Editing a minibinder against a Rhodobacterales helix-turn-helix protein

Our target is a helix-turn-helix protein from Rhodobacterales.

Target sequence: MRQKTTDLLVGIGARLAITRNEIGLSQSDMAKEIGVSLRAYHSYEKGERGLPIEALVMLDEKFGADVTWILLGTKAARVQHDIDALEEFETSLDRFLIEQGIRIKSEKRGAIVARWYRSHIDGPEIKMEDVHTWIELLRE

Starting binder: REKAKRKFEELRKRVEEISPNLSPKEAEKRQEALFEKAEKAKEEFKDDDEIYNIFALFILILKKNKNKYNFQEIGLKAVEVFKALLD

Predicted starting complex, target first:
């Protein structure tokens, strides 16, 4: 019972550390960003304490961190996070094309989405201004 | 603490009723009942910050995933994890 709780907290801490590294912050910077002391943050990553709910909310709001995966560790939660990001990107892309009156061939639009998705998975992060530049190069 | 674990077993049964094969309307109806029950359970522990926060985290995770096709899988894992954190 207590060993299972300790194992869960260690897993949460490990996924928190992975998330921080994906964001590209030191422990000190991350602690500052989510409003906890460095000592407290260190204990979270080691699995000695559970993250407070407020820190998880800040991770989500400030960085779009996958808090479901951090807490639960399931592949299904990770896949869903990626699907949500894809949906958000496709919606933004479609809105931009409509608002600007831009047409691009279907296969070129598909290529933009695929390129964005690969960057989402493997990095580095692609900014929407880069996507808009691609669109201008491909417009009919 | 044992009372909180029994609440999570009740919540597990509700999550088990939310099959990914349900119509969106039927899934939403059952999710609303699940959230209502979870909120009630949380409030029963308003004087115990540790337990209150465990239920608050459970509710947060489920709400973030409420429109997802794998909601049931996430919910069952959440019950398992948060119930274990009560130990």

Every structure and binding effect described here comes from computational prediction, not from a laboratory experiment.

We begin with A84F, in the binder's fourth helix. Predicted binding after this edit is worse than that of the baseline, our starting design. A84 rests against target K4 and makes a backbone hydrogen bond to target T5. With phenylalanine, the binder cannot be placed reliably, perhaps because the ring needs more room than this spot offers. We keep alanine.

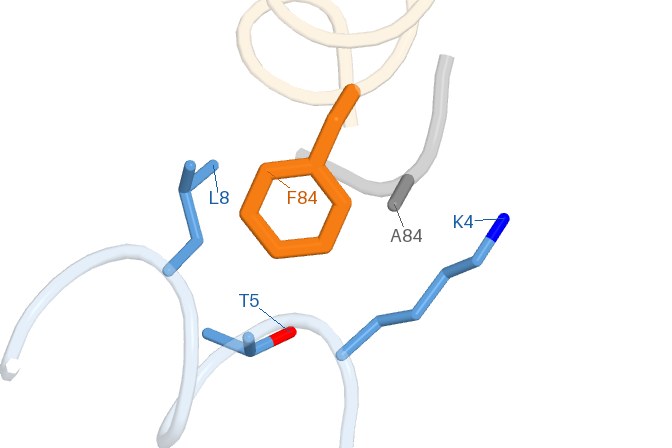
A84F near target K4, T5 and L8, with the old side chain in gray, the new one in orange and target residues in blue. Dashes in these pictures mark polar contacts in a single prediction; a bond that most other predictions lack is treated as absent in the text.

Next is K68A, in the loop between the binder's third and fourth helices. It is a predicted gain for binding. The lysine has no lasting contact, whereas alanine touches target Q80, and binder Y69 now meets target V79. Removing a long, charged side chain may let the loop settle closer. This becomes the baseline.

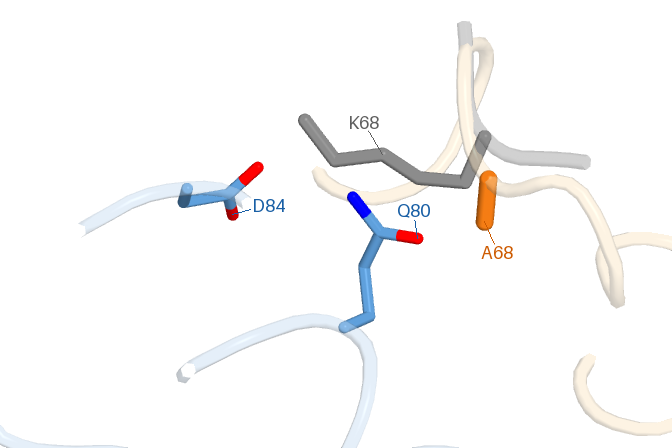
K68A with target Q80 and D84.

Now we try I74D in the fourth helix. The computed consequence is greatly weakened binding. Isoleucine lies against target A76, and with aspartate no dependable arrangement of the complex emerges. Burying a charge at a nonpolar contact is probably costly, so I74 stays.

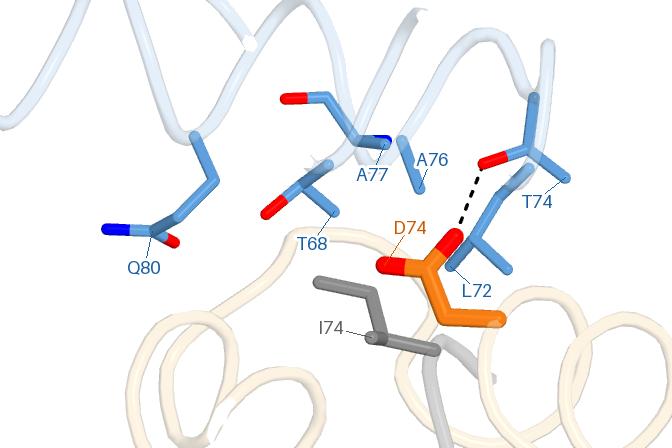
I74D with target T68, L72, T74, A76, A77 and Q80.

With N65H, in the third helix, the binder is expected to hold the target less avidly. Histidine keeps asparagine's hydrogen bond to target T68 and also presses against T68 and A76. However, binder K64 loses target V67, and binder Y69 loses target V79. The ring may gain its contacts at its neighbors' expense, and we leave it behind.

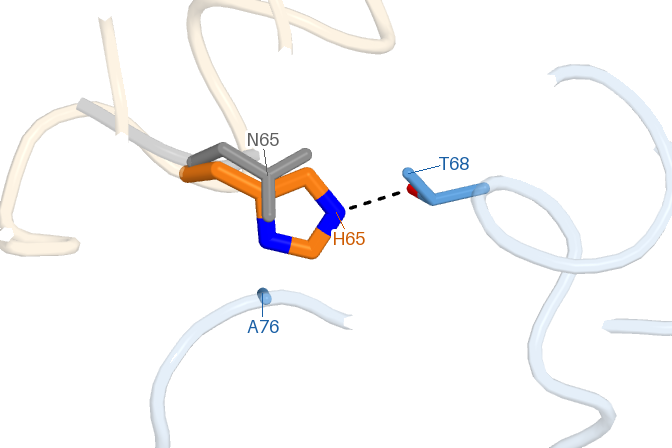
N65H with target T68 and A76, the old binder laid onto the new pose.

The next step combines N53G, K64R, Y69W and V81Q. Modelled binding is worse than the baseline's. Position 53 only grazes target I53 either way, and R64 retains the salt bridge to target D60. W69 trades target V79 and I83 for A77, while Q81 adds target L8 and a hydrogen bond to the L71 backbone. The whole binder shifts, and its A84 loses the bond to target T5. We cannot single out a cause, and none of these edits is kept.

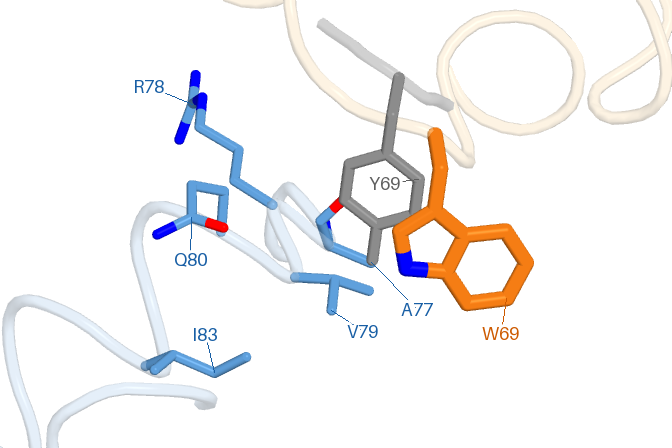
Y69W with target A77, R78, V79, Q80 and I83.

We return to position 84 with A84G, a predicted gain for binding. Glycine gives up the contact with target K4 but keeps the backbone bond to T5. Elsewhere, binder L60 reaches target I53 and binder F82 reaches target L71. Taken with the phenylalanine result, this suggests that less bulk here lets the helices seat better. We carry G84 forward.

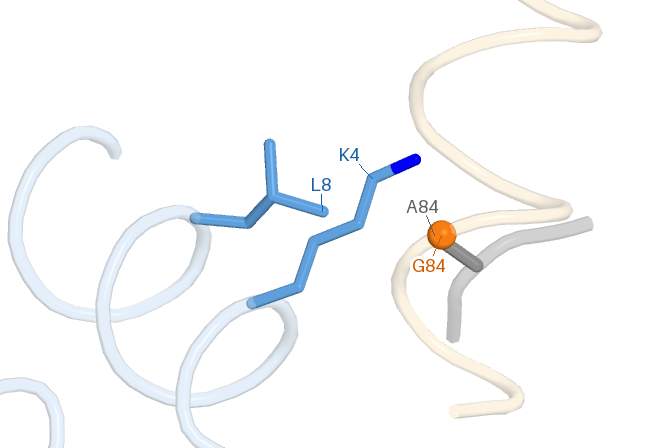
A84G with target K4 and L8.

Back in the loop, we try Y69D. The computed consequence is preserved binding. Tyrosine leans on target V79. Aspartate instead pairs backbone to backbone with target A77, touches A77, R78 and Q80, and hydrogen-bonds to the backbone of Q80 and H81. Binder N70 also gains bonds to the target backbone. These polar contacts may only repay the cost of displacing water and losing the ring. The baseline is unchanged.

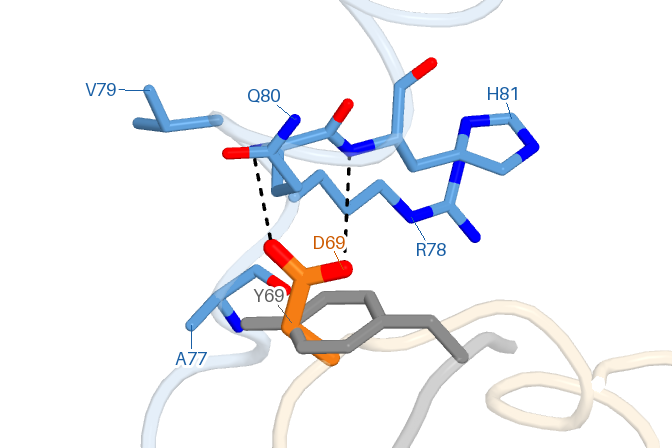
Y69D with target A77, R78, V79, Q80 and H81.

With A27R, Y52E, L62V and Y69D together, the binder is predicted to hold the target more avidly. The first three positions, in the second and third helices, have no consistent target contact before or after. D69 again leaves target V79 for the backbone of A77 and Q80, while binder N53 and A56 gain target P52 and I53, respectively. Since Y69D alone made little difference, the other edits may help indirectly, but we cannot say which. All four enter the baseline.

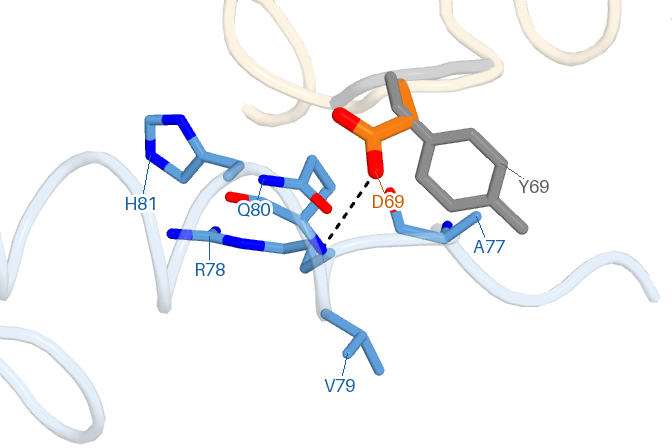
Y69D with target A77, R78, V79, Q80 and H81, the old binder laid onto the new pose.

Next come K64M, D69S, A78V and D87S. Predicted binding is far worse than the baseline's. Methionine cannot sustain the salt bridge to target D60, and serine loses the bonds to target A77 and Q80. V78 still touches target L72, and at the binder's tail, S87 meets target M1 instead of R2. Losing two polar anchors is a plausible explanation, though neither loss is tested alone. We discard the set.

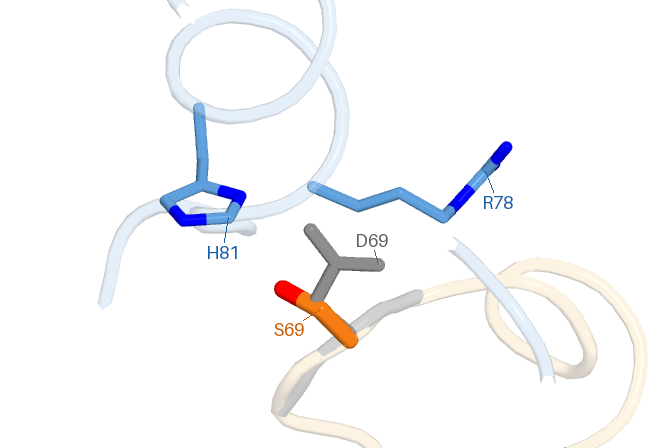
D69S with target R78 and H81, the old binder laid onto the new pose.

The combination of N53Q, L57A, D69P and G75A is a modelled loss for binding. Glutamine keeps asparagine's hydrogen bond to the target I53 backbone but drops L51 and P52. A57 merely brushes target I53, and position 75 stays out of contact. Proline, with no backbone NH to donate, loses D69's contacts, and binder N70 exchanges its bonds to target K75 and A77 for one to A76. Any of these changes could contribute, and the baseline stands.

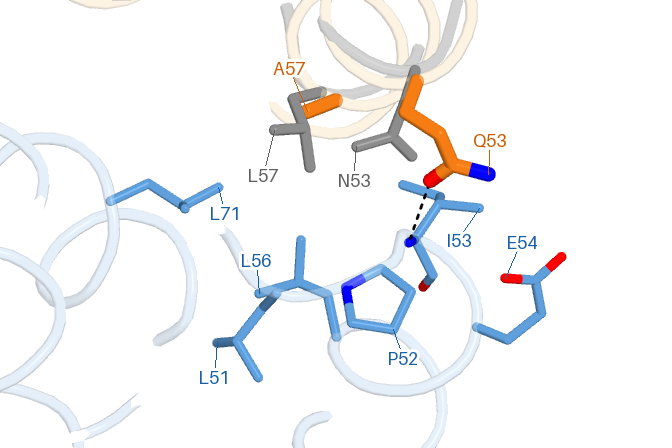
N53Q and L57A with target L51, P52, I53, E54, L56 and L71.

Now we take L57A alone, in the third helix. The predicted consequence is preserved binding. Leucine sits against target I53, while alanine only skims I53 and L56. That contact seems dispensable, perhaps because binder N53, A56 and L60 also cover target I53. This points to the other edits in the previous step's loss. The baseline retains L57.

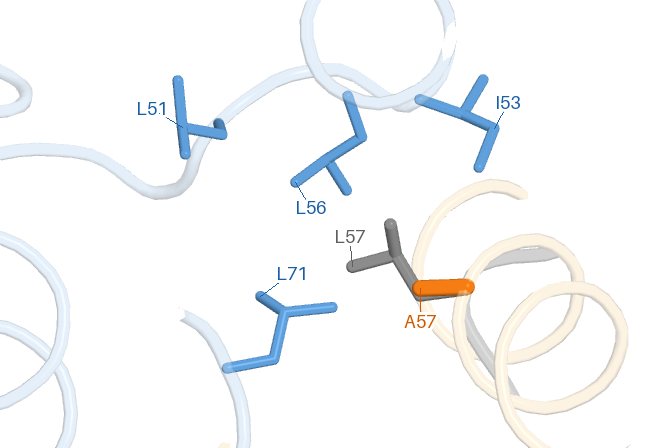
L57A with target L51, I53, L56 and L71.

With K66R, the binder is expected to hold the target much as before. Neither side chain at this loop position engages the target consistently, and both are positively charged. We stay with lysine.

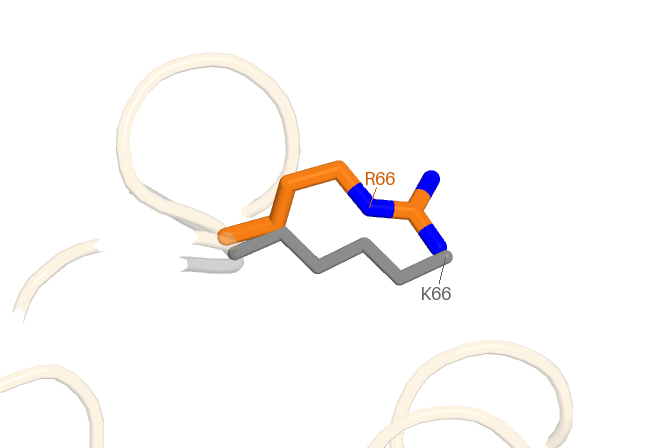
K66R, with no target residue near enough to be drawn.

We turn to F82Y in the fourth helix. Computed binding is far worse than the baseline's. Phenylalanine nestles against target L71 and L72, but tyrosine hardly reaches them, and binder I61 loses target V67. The only addition is a hydroxyl group, which probably finds neither room nor a polar partner among these leucines. F82 stays.

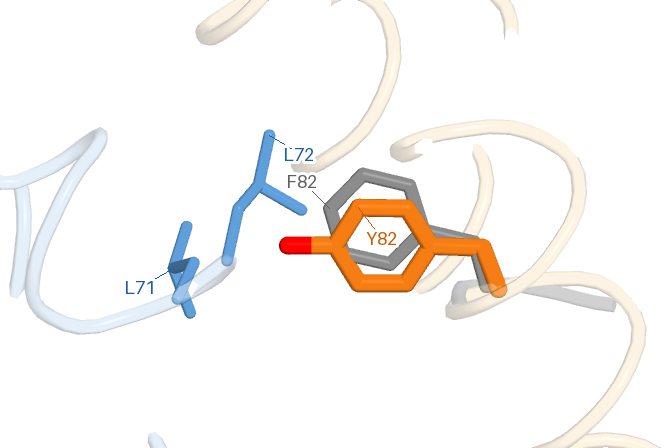
F82Y with target L71 and L72.

Together, N53D, A56M, A78T and G84D are a large predicted loss for binding. D53 loses its hydrogen bonds to the target backbone and brings a negative charge near target E54. M56 still touches target I53, but T78 makes only faint contact with target L72. D84 forms a salt bridge with target K4 in place of the backbone bond to T5. Charge repulsion and crowding could both matter, and the new salt bridge does not rescue the set. We keep none of it.

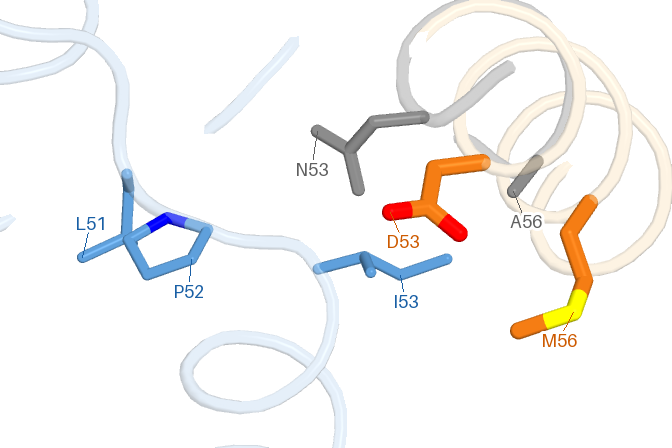
N53D and A56M with target L51, P52 and I53.

Now consider F35R, K37E, L57A and G75E. The modelled consequence is strengthened binding. Positions 35 and 37, in the second helix, and 75, in the fourth, make no regular target contact before or after. A57 again loosens the contact with target I53. Binder K64 lies closer against target D60, while binder I61 loses target V67 and binder F82 loses target L72. The contacts do not explain the gain, and L57A alone was neutral. All four edits join the baseline.

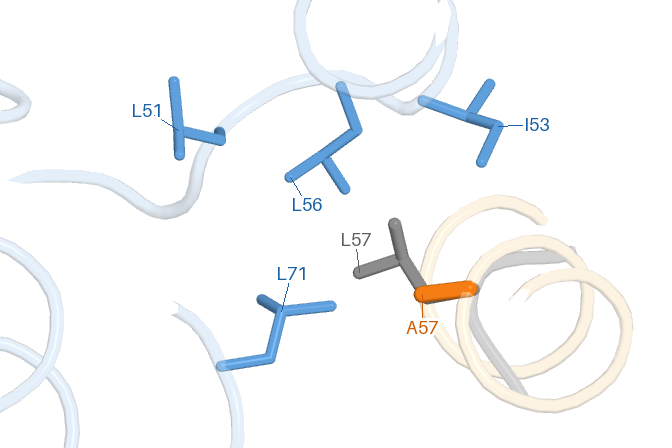
L57A with target L51, I53, L56 and L71.

With D69G, I74M, V81I and L85E, the binder is predicted to hold the target far less avidly. Beforehand, D69 bonds to the target backbone, I74 touches target A76, V81 meets target L8 and L72, and L85 meets target L8 and L9. Afterwards, the binder's placement is too uncertain to read contacts. Putting glutamate against two leucines is one suspect, though the edits cannot be separated. We drop them.

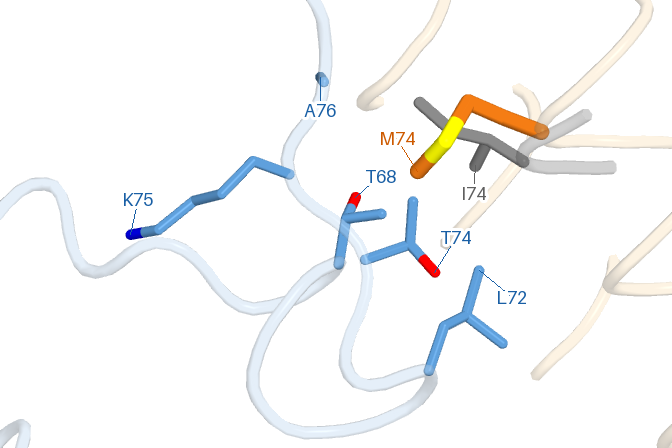
I74M with target T68, L72, T74, K75 and A76.

Then we try A78N in the fourth helix. Predicted binding is worse than the baseline's. Both residues touch target L72, and binder I61 regains target V67, but binder N65 fits less closely against target T68. Valine and threonine here also appeared in losing combinations, so this spot may prefer something small and nonpolar. Alanine stays.

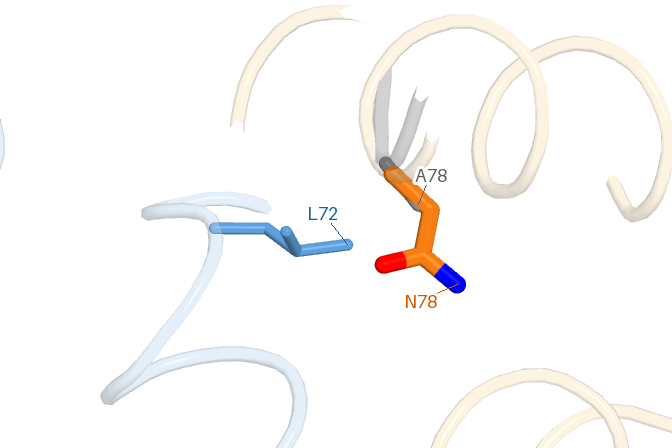
A78N with target L72.

The best design overall is therefore the one made by F35R, K37E, L57A and G75E, which also carries K68A, A84G, A27R, Y52E, L62V and Y69D. It is predicted to bind far better than the start, with a confidently modelled interface.

Final binder: REKAKRKFEELRKRVEEISPNLSPKEREKRQEALREEAEKAKEEFKDDDEIENIFAAFILIVKKNKNADNFQEIELKAVEVFKGLLD

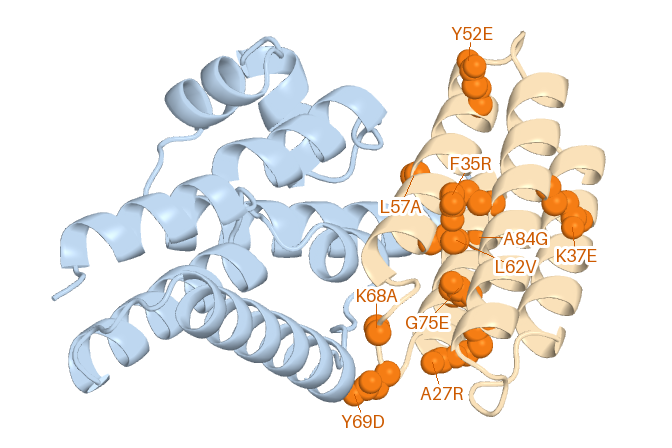
The whole final complex, with the target in pale blue, the binder in pale orange and side chains that differ from the start as orange spheres.

So what does this target want? The predictions favor a nonpolar core, with binder I61, A78, V81, F82 and L85 covering target L8, L9, L71 and L72, binder I74 against target A76, and binder A56 and L60 against target I53. They favor small residues at binder positions 68, 78 and 84, while 57 accepts leucine or alanine.

Around that core, the favored design has polar anchors. Binder K64 pairs with target D60, binder N65 bonds to target T68, and binder N53, D69 and N70 bond to the target backbone. Of these, only positions 65 and 69 were changed alone: histidine at 65 lost ground, and aspartate at 69 merely matched tyrosine.

The predictions argue against a charge at binder position 74, a hydroxyl on the ring at 82, asparagine at 78 and a bulky ring at 84. Less certainly, since the evidence comes from combinations, they also disfavor acids at 53, 84 and 85 and the loss of the positive charge at 64.